The target is a cupin domain-containing protein from Actinomycetes, possibly one domain of a longer chain: MSDELGVEETTSGKDLSLGPAGVMTHLPDLASMVSVQEDATVSRTVLKADGARVVLFAFDAGQVLTEHTAAMPVLLVALDGRFTINGGGTSVELIPGGLIHFDTRLPHTVVAEEPSRLALIMLDNRAKPLHDAAGIRD
The starting binder is a nanobody of 118 residues, numbered sequentially along the chain shown rather than by an antibody scheme: EVQLQASGGGLVQPGGSLRLSCAASGITFSDALTSWYRQAPGKQREVVATITKSGSPGYQDSVEGRFTISRDMAKNTVYLQMNSLKPEDTAVYFCNAIVERYRSTRYWGQGTQVTVSS

Predicted structure:
Amino acid sequence: MSDELGVEETTSGKDLSLGPAGVMTHLPDLASMVSVQEDATVSRTVLKADGARVVLFAFDAGQVLTEHTAAMPVLLVALDGRFTINGGGTSVELIPGGLIHFDTRLPHTVVAEEPSRLALIMLDNRAKPLHDAAGIRD
Amino acid sequence: EVQLQASGGGLVQPGGSLRLSCAASGITFSDALTSWYRQAPGKQREVVATITKSGSPGYQDSVEGRFTISRDMAKNTVYLQMNSLKPEDTAVYFCNAIVERYRSTRYWGQGTQVTVSS
């Protein structure tokens, strides 16, 4: 089984987008990676790394993610604009500078009060499987 | 045609109570994410309380324990019971409904003034 040590003839895009073990991935401007579309909500996965996945959303005003749950804990961070977030018996405003954490399976809704963009960060802090290594079975 | 009619505002002393009503035609509140918003002079409009399509309520921290959102499906009306009112609750209150069919559509009622003063 080949070791990737010493074989890194890297192209810059590969190191930035795929984030192999032992590298830094830099996304210098998350908000620029997704654009608000008229009367729509759009999403884009921009990072798949060990322990984290980042999905960006862009909402036109009045768009909503309907009541739903996530299979793992998530963080919500507003990149711009303004949101109303409902969950756990609470309705709160989320604007840039704020952070919301949801436990696994907590039902929530997201309402954009104006054209807005959001980062959703999925957290997976369980031990990740390794290829056939001891203690891992896919 | 969708219409939301908010009513029940008025002048009340601190510690008093009011009940706001929002009656709908053209939509059914069981199909809507429904909220009360308020806007005080010189401030941005803010959410006060929300009730989901499934009937789960949520409240802004400053009103939790004092305000109650509820629905009467037979009258197709959403209420905001406001108790222990404070001068800082003074605002125009708006009801809002978001209905998701093919796409999300947001409807606003006209505002109703609530004034809390001694």

Cupins are built around a barrel of β-strands, and the site considered here lies across several strands and the loops that join them. On the target it takes in Gly62, Gln63 and Val64, then Thr84, Asn86 and Gly87, then Thr90, Ser91 and Glu93, and finally Thr109, Val111 and Ala112. Around these lie the loop residues Asp39, Thr66, Glu67, Arg82, Gly89, Pro107 and Glu113. The surface is therefore mixed: a small apolar patch at Val64 and Val111, a polar strand edge around Ser91, and acidic groups at Asp39, Glu67 and Glu113.

In the starting design, CDR2 of the binder runs beside the strand edge. Tyr59 pairs backbone to backbone with target Gly89 and Ser91, the backbone of Gly58 also hydrogen-bonds to Ser91, and Ser54 hydrogen-bonds to Glu67. From CDR3, Ile98 rests against Val64 and Val111, while Arg103 and Arg106 form salt bridges with Asp39 and Glu113. The structures and the effects on binding described below all come from a model; nothing has been tested at the bench. Each trial is compared with the best design so far, called the parent.

The first trial combines P57I and Y59R, both in CDR2. What the pair does to binding, by prediction, is strengthen it, and the double variant becomes the parent. At position 57 the contact is slight before and after, a light touch on target Gly89. Residue 59 keeps its backbone pairing with Gly89 and Ser91 although its side chain changes from an aromatic phenol to a charged, flexible chain. The one new contact is made by a neighbour, Ser56, which now hydrogen-bonds to Glu67. An arginine near an acidic loop may help through its charge, but no direct contact shows this, and the two substitutions cannot be credited separately.

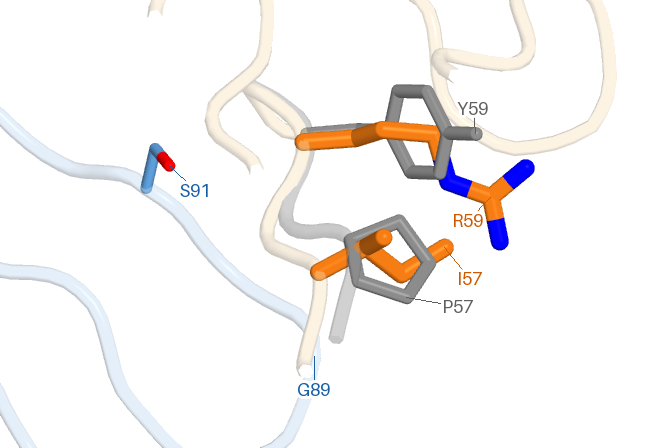
Close-up of Y59R and P57I, with the old side chains in gray, the new ones in orange and target residues Gly89 and Ser91 in blue. The close-ups each come from a single predicted structure, whose polar contacts are dashed; the text counts only contacts that most of the models share.

The second trial returns to position 57 with I57H. In this variant, the predicted bond with the target is far weaker than in the parent, which is retained. Ile57 only grazes Gly89, and the model gives no reliable placement for His57. The substitution exchanges an aliphatic side chain for a polar aromatic ring, but so light a contact does not account for so large a predicted loss.

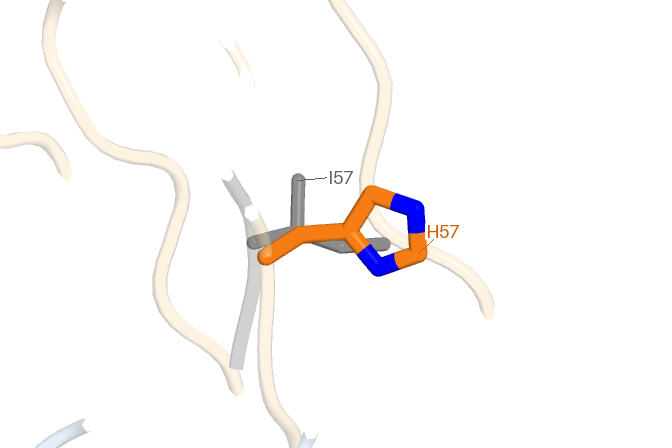
Close-up of I57H, with no target residue near enough to be drawn.

The third trial makes three substitutions, S54Y and G58R in CDR2 and R103A in CDR3. For the three together against the target, the prediction is strongly unfavorable, and the parent stands. In the parent, Ser54 hydrogen-bonds to Glu67, the backbone of Gly58 hydrogen-bonds to Ser91, and Arg103 forms a salt bridge with Asp39. None of the three replacements is placed with confidence. Alanine has no charge with which to answer Asp39, and the other two side chains are much bulkier than those they replace. Any of these changes could be at fault, and the trial does not separate them.

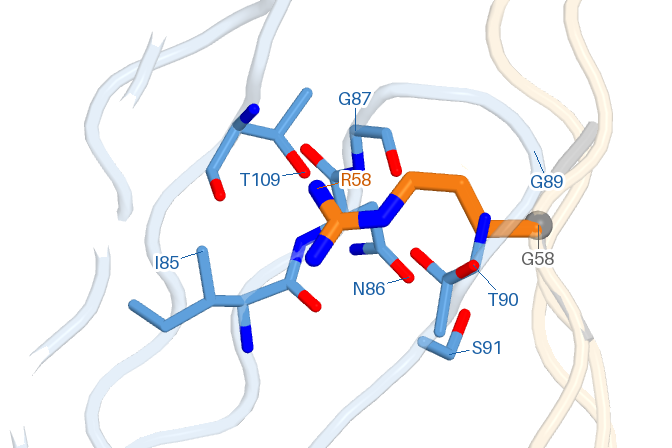
Close-up of G58R laid onto the earlier design's pose, with target residues Ile85, Asn86, Gly87, Gly89, Thr90, Ser91 and Thr109.

The fourth trial pairs G58H in CDR2 with I98W in CDR3. Predicted affinity for the target is greatly worsened, and the parent is unchanged. Gly58 lies against the strand edge at Ser91, and Ile98 sits on the apolar patch of Val64 and Val111. Both positions receive a larger, aromatic side chain, and neither can be placed reliably. Crowding is a plausible reading at either position, though the pair leaves open which matters more.

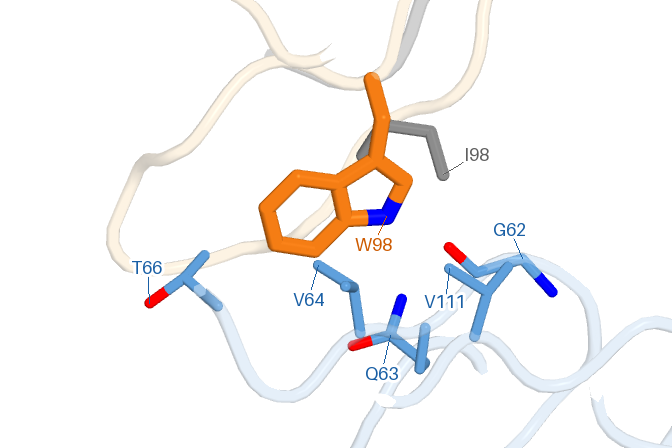
Close-up of I98W laid onto the earlier design's pose, with target residues Gly62, Gln63, Val64, Thr66 and Val111.

The fifth trial tests R103Y alone. Its predicted binding outlook is strongly negative, and the parent is kept. Arg103, in CDR3, holds target Asp39 through a salt bridge. Tyrosine is polar at its tip but carries no positive charge, so it cannot replace that bridge, which probably contributes to the loss. The model offers no dependable position for the new side chain.

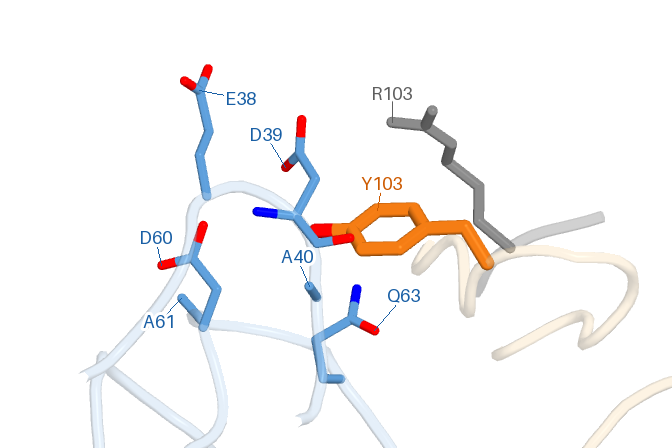
Close-up of R103Y laid onto the earlier design's pose, with target residues Glu38, Asp39, Ala40, Asp60, Ala61 and Gln63.

The sixth trial is I98V, a small change in CDR3. There is reason to expect, from the prediction, that it makes binding to the target weaker, though not drastically so, and the parent remains. Ile98 touches both Val64 and Val111; Val98 keeps Val64 and loses Val111. Valine is one carbon shorter, and the likely cost is a less well-covered apolar patch.

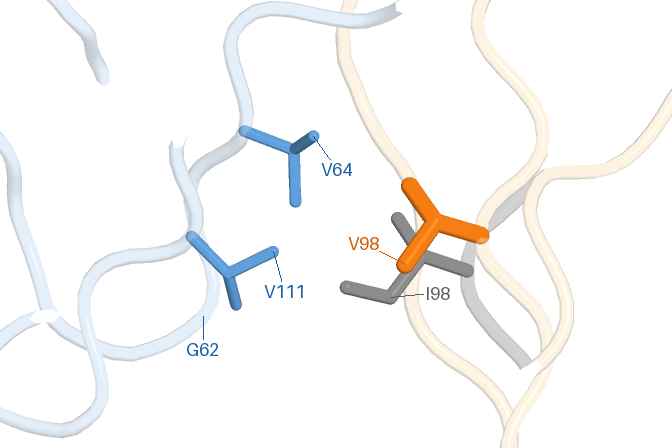
Close-up of I98V, with target residues Gly62, Val64 and Val111.

The seventh trial joins L33S in CDR1 to T50N in CDR2. What the two do to binding, according to the model, is weaken it severely, so the parent carries on. Leu33 makes light contact with Val64, Thr109 and Val111, and Thr50 lies against Asn86. Neither new residue is confidently placed. Serine is smaller and more polar than leucine, which suits apolar neighbours poorly, but the share owed to each substitution is unknown.

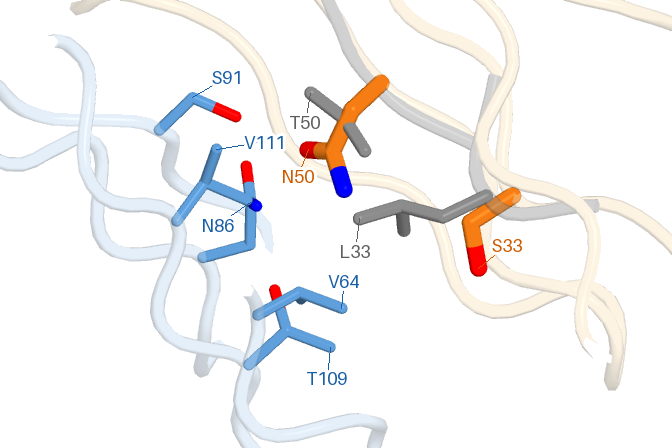
Close-up of T50N and L33S laid onto the earlier design's pose, with target residues Val64, Asn86, Ser91, Thr109 and Val111.

The eighth trial is R106I in CDR3. In this variant, the predicted bond with the target is far weaker than in the parent, which is retained. Arg106 rests on Gly62 and forms a salt bridge with Glu113. Isoleucine is uncharged and cannot form that bridge, so the acidic group probably loses its partner. The model does not settle on a position for Ile106.

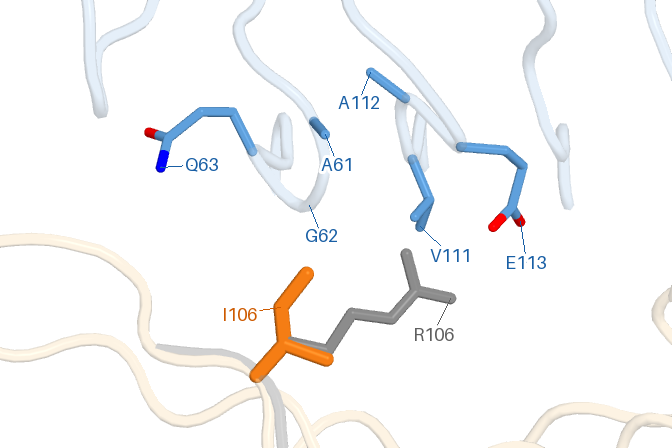
Close-up of R106I laid onto the earlier design's pose, with target residues Ala61, Gly62, Gln63, Val111, Ala112 and Glu113.

The ninth trial is G58A in CDR2. Against the target, the substitution is predicted to be favorable, and the variant becomes the parent. Gly58 offers only its backbone hydrogen bond to Ser91. That bond is no longer listed for Ala58, which instead lies against Asn86, Gly89, Thr90 and Ser91, while Val47 in the framework gives up its contact with Ser91. The added methyl group is small, and it seems to fill space beside the strand without crowding it.

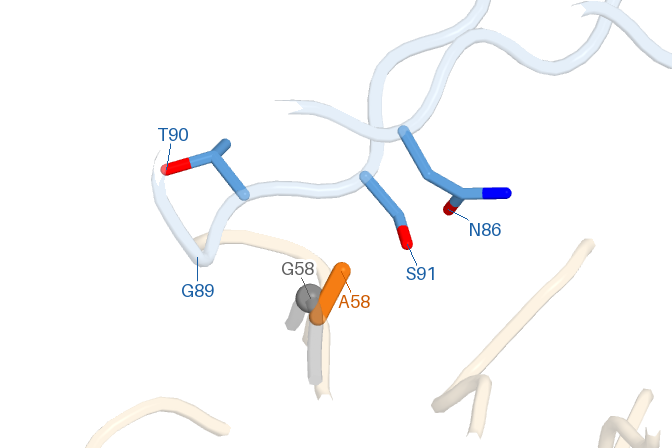
Close-up of G58A, with target residues Asn86, Gly89, Thr90 and Ser91.

The tenth trial combines L33G in CDR1 with A58V in CDR2. Predicted affinity for the target falls sharply, and the parent holds its place. Leu33 touches Val64, Thr109 and Val111 lightly, and Ala58 has its new contacts along the strand edge. Neither replacement has a trustworthy position. Glycine removes the leucine side chain altogether, and valine is bulkier than alanine; either could be harmful, and the trial does not say which is.

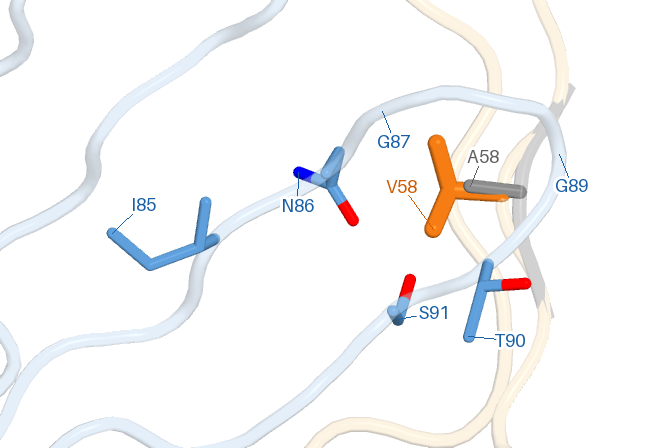
Close-up of A58V laid onto the earlier design's pose, with target residues Ile85, Asn86, Gly87, Gly89, Thr90 and Ser91.

The eleventh trial is R106Q in CDR3. Its binding outlook is predicted to be negative, by a plain rather than a large margin, and the parent is kept. The salt bridge from Arg106 to Glu113 disappears, and Gln106 has only a faint contact with Gly62. Glutamine is polar but neutral, so the likeliest cost is the lost charge pairing.

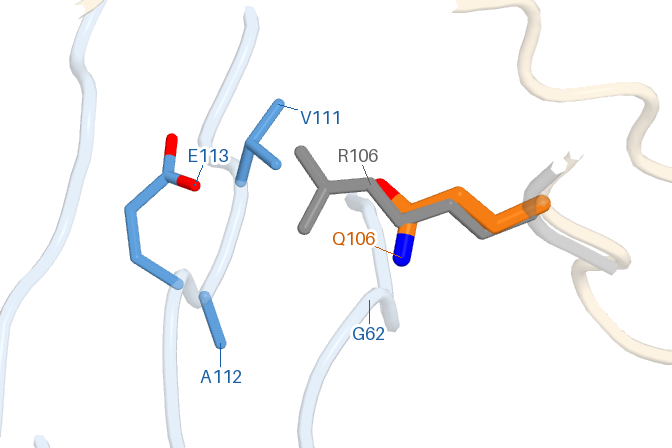
Close-up of R106Q, with target residues Gly62, Val111, Ala112 and Glu113.

The twelfth trial makes two CDR3 substitutions, S104G and R106T. There is reason to expect, on the model's evidence, that together they make binding to the target much weaker, and the parent stays. Ser104 hydrogen-bonds to Gln63 through its backbone and lies against the same residue; Gly104 only skims Gly62 and Gln63. Thr106 exchanges the salt bridge with Glu113 for a hydrogen bond to the backbone of Gly62. Leu33 gains a contact with Thr109, which evidently does not compensate. Loss of the charge at 106 is a likely contributor, but the part played by S104G remains unresolved.

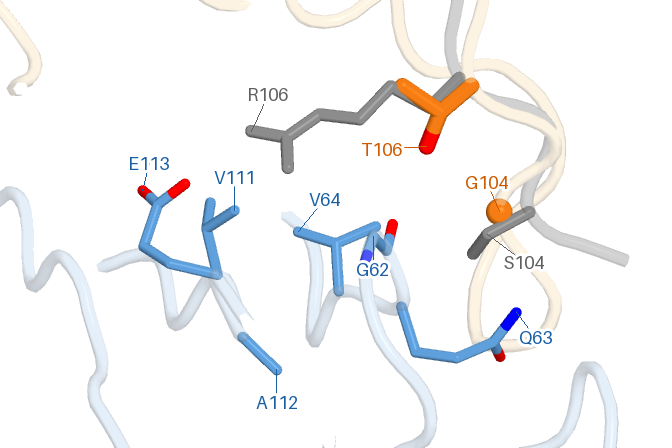
Close-up of S104G and R106T, with target residues Gly62, Gln63, Val64, Val111, Ala112 and Glu113.

The thirteenth trial puts T52S together with R59V, both in CDR2. What this pair does to binding, by prediction, is weaken it greatly, and the parent is unchanged. Thr52 has only a passing contact with Thr109, whereas Arg59 pairs through its backbone with Gly89 and Ser91. Neither Ser52 nor Val59 is placed reliably. The change at 59 replaces a charged side chain with an apolar one, but the trial alone cannot assign the loss to it.

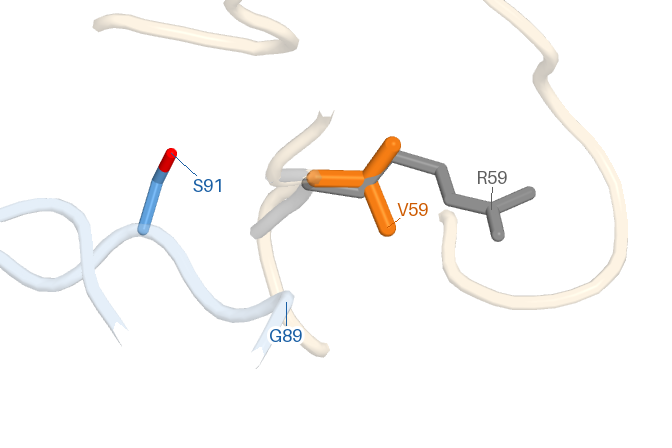
Close-up of R59V laid onto the earlier design's pose, with target residues Gly89 and Ser91.

The fourteenth trial carries three substitutions, T52K and I57V in CDR2 and R106L in CDR3. In this variant, the predicted bond with the target is far weaker than in the parent, which remains in place. Thr52 and Ile57 have only slight contacts, with Thr109 and Gly89 respectively, while Arg106 has its salt bridge with Glu113. No replacement is confidently positioned. Leucine, being uncharged, cannot keep that bridge, a probable part of the loss; the other two changes cannot be judged from this result.

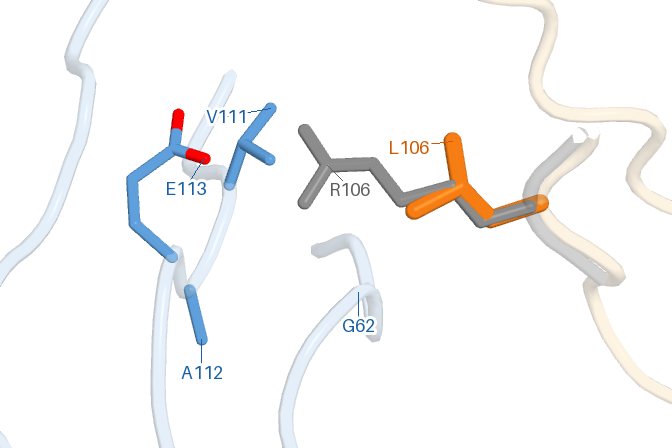
Close-up of R106L laid onto the earlier design's pose, with target residues Gly62, Val111, Ala112 and Glu113.

The fifteenth trial is R59I alone. Against the target it is predicted to be strongly unfavorable, and the parent is retained. Arg59 pairs with Gly89 and Ser91 through its backbone, which every residue possesses, so the lost side chain is not a direct explanation. An apolar residue may suit this polar edge less well than arginine, but the contacts do not prove it, and Ile59 has no dependable placement.

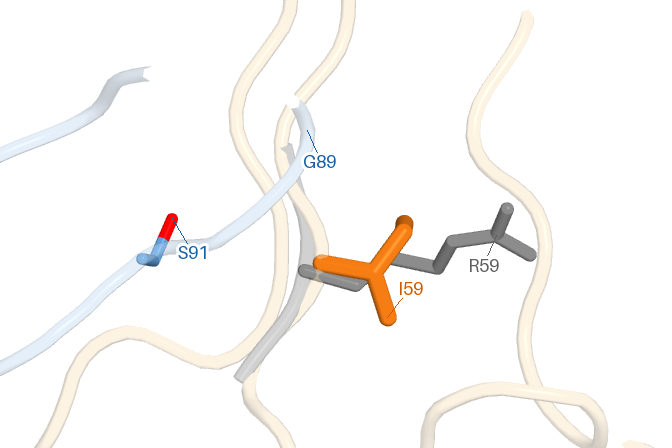
Close-up of R59I laid onto the earlier design's pose, with target residues Gly89 and Ser91.

The sixteenth trial combines I57V in CDR2 with I98P in CDR3. Predicted affinity for the target is worsened, though not by a large step, and the parent stands. Val57 brushes Gly89 just as Ile57 does. Pro98 keeps the contact with Val64 but loses Val111, and Ser104 loses its contacts with Gln63, including the backbone hydrogen bond. Leu33 gains Thr109. The smaller apolar contact at 98 probably matters, although I57V is not excluded as a contributor.

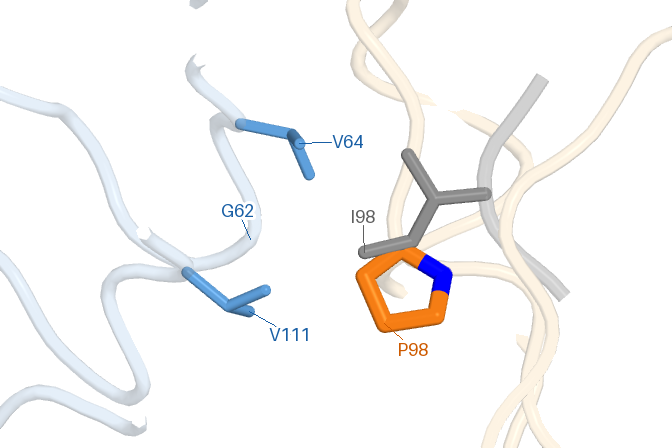
Close-up of I98P, with target residues Gly62, Val64 and Val111.

The seventeenth trial makes three substitutions, T34S in CDR1, S56M in CDR2 and S104A in CDR3. Their joint binding outlook is predicted to be positive, and the variant becomes the parent. Residue 34 has no steady contact with the target in either form. Ser56 has none in the parent, but Met56 lies against Glu67, Asn86 and Pro107. Ala104 keeps both the backbone hydrogen bond to Gln63 and the contact with that residue, and Leu33 gains Thr109. The long, apolar methionine plausibly adds useful contact area, but the gain belongs to the three changes together.

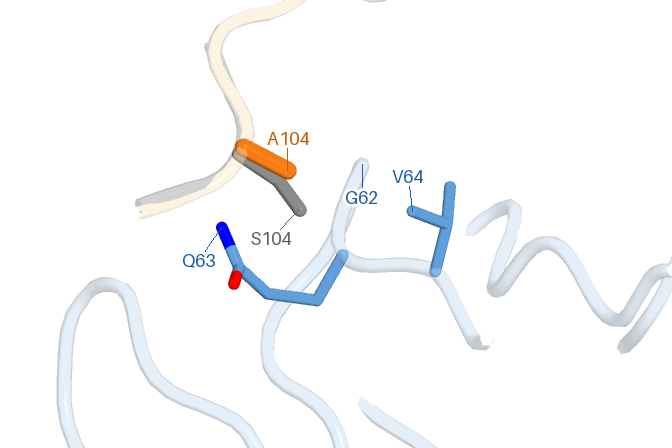
Close-up of S104A, with target residues Gly62, Gln63 and Val64.

This last variant is the best design overall, predicted to bind far better than the starting nanobody, with moderate confidence in its modelled interface. It differs from the start by T34S, S56M, P57I, G58A, Y59R and S104A: EVQLQASGGGLVQPGGSLRLSCAASGITFSDALSSWYRQAPGKQREVVATITKSGMIARQDSVEGRFTISRDMAKNTVYLQMNSLKPEDTAVYFCNAIVERYRATRYWGQGTQVTVSS

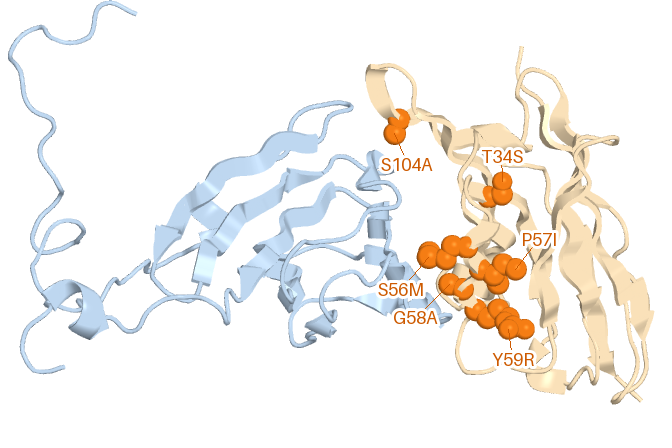
The whole final complex, with the target in pale blue, the binder in pale orange and the side chains that differ from the start as orange spheres.

Taken together, the predictions favor a binder that lines the strand edge with a compact CDR2 and anchors CDR3 by charge and by a fitted apolar contact. The clearest requirement is at position 106, where arginine faces Glu113. Glutamine and isoleucine, each tried alone, are both predicted to weaken binding, isoleucine far more, and the combinations carrying threonine or leucine there also fare badly. A positive charge is worth keeping, and an apolar replacement is best avoided.

Position 98 wants an aliphatic side chain that reaches both Val64 and Val111. Isoleucine does so; valine alone falls short, and the combinations with proline or tryptophan also lose ground. Position 58 wants something very small. Alanine improves on glycine when tested alone, while arginine, histidine and valine appear only in combinations predicted to be far worse, which agrees with a limit on size without proving one.

At position 59, arginine is compatible with the backbone pairing to Gly89 and Ser91, and isoleucine alone is strongly disfavored; valine occurs only in a failing pair. Position 57 tolerates isoleucine but not histidine, for reasons the contacts leave unclear. At position 103, the tyrosine result favors keeping arginine opposite Asp39, although that salt bridge is not among the final design's listed contacts, so its role is less certain than that of Arg106.

The remaining lessons rest on combinations. Leucine at 33 and threonine at 50 are prudent to keep, since the variants that change them do poorly. Ser54 hydrogen-bonds to Glu67 in both the first and the final design, and its only replacement, tyrosine, belongs to a failing trio. Methionine at 56 and alanine at 104 are compatible with the best predicted binding, the former reaching Glu67, Asn86 and Pro107 and the latter preserving the backbone bond to Gln63, but neither has been shown to be beneficial alone.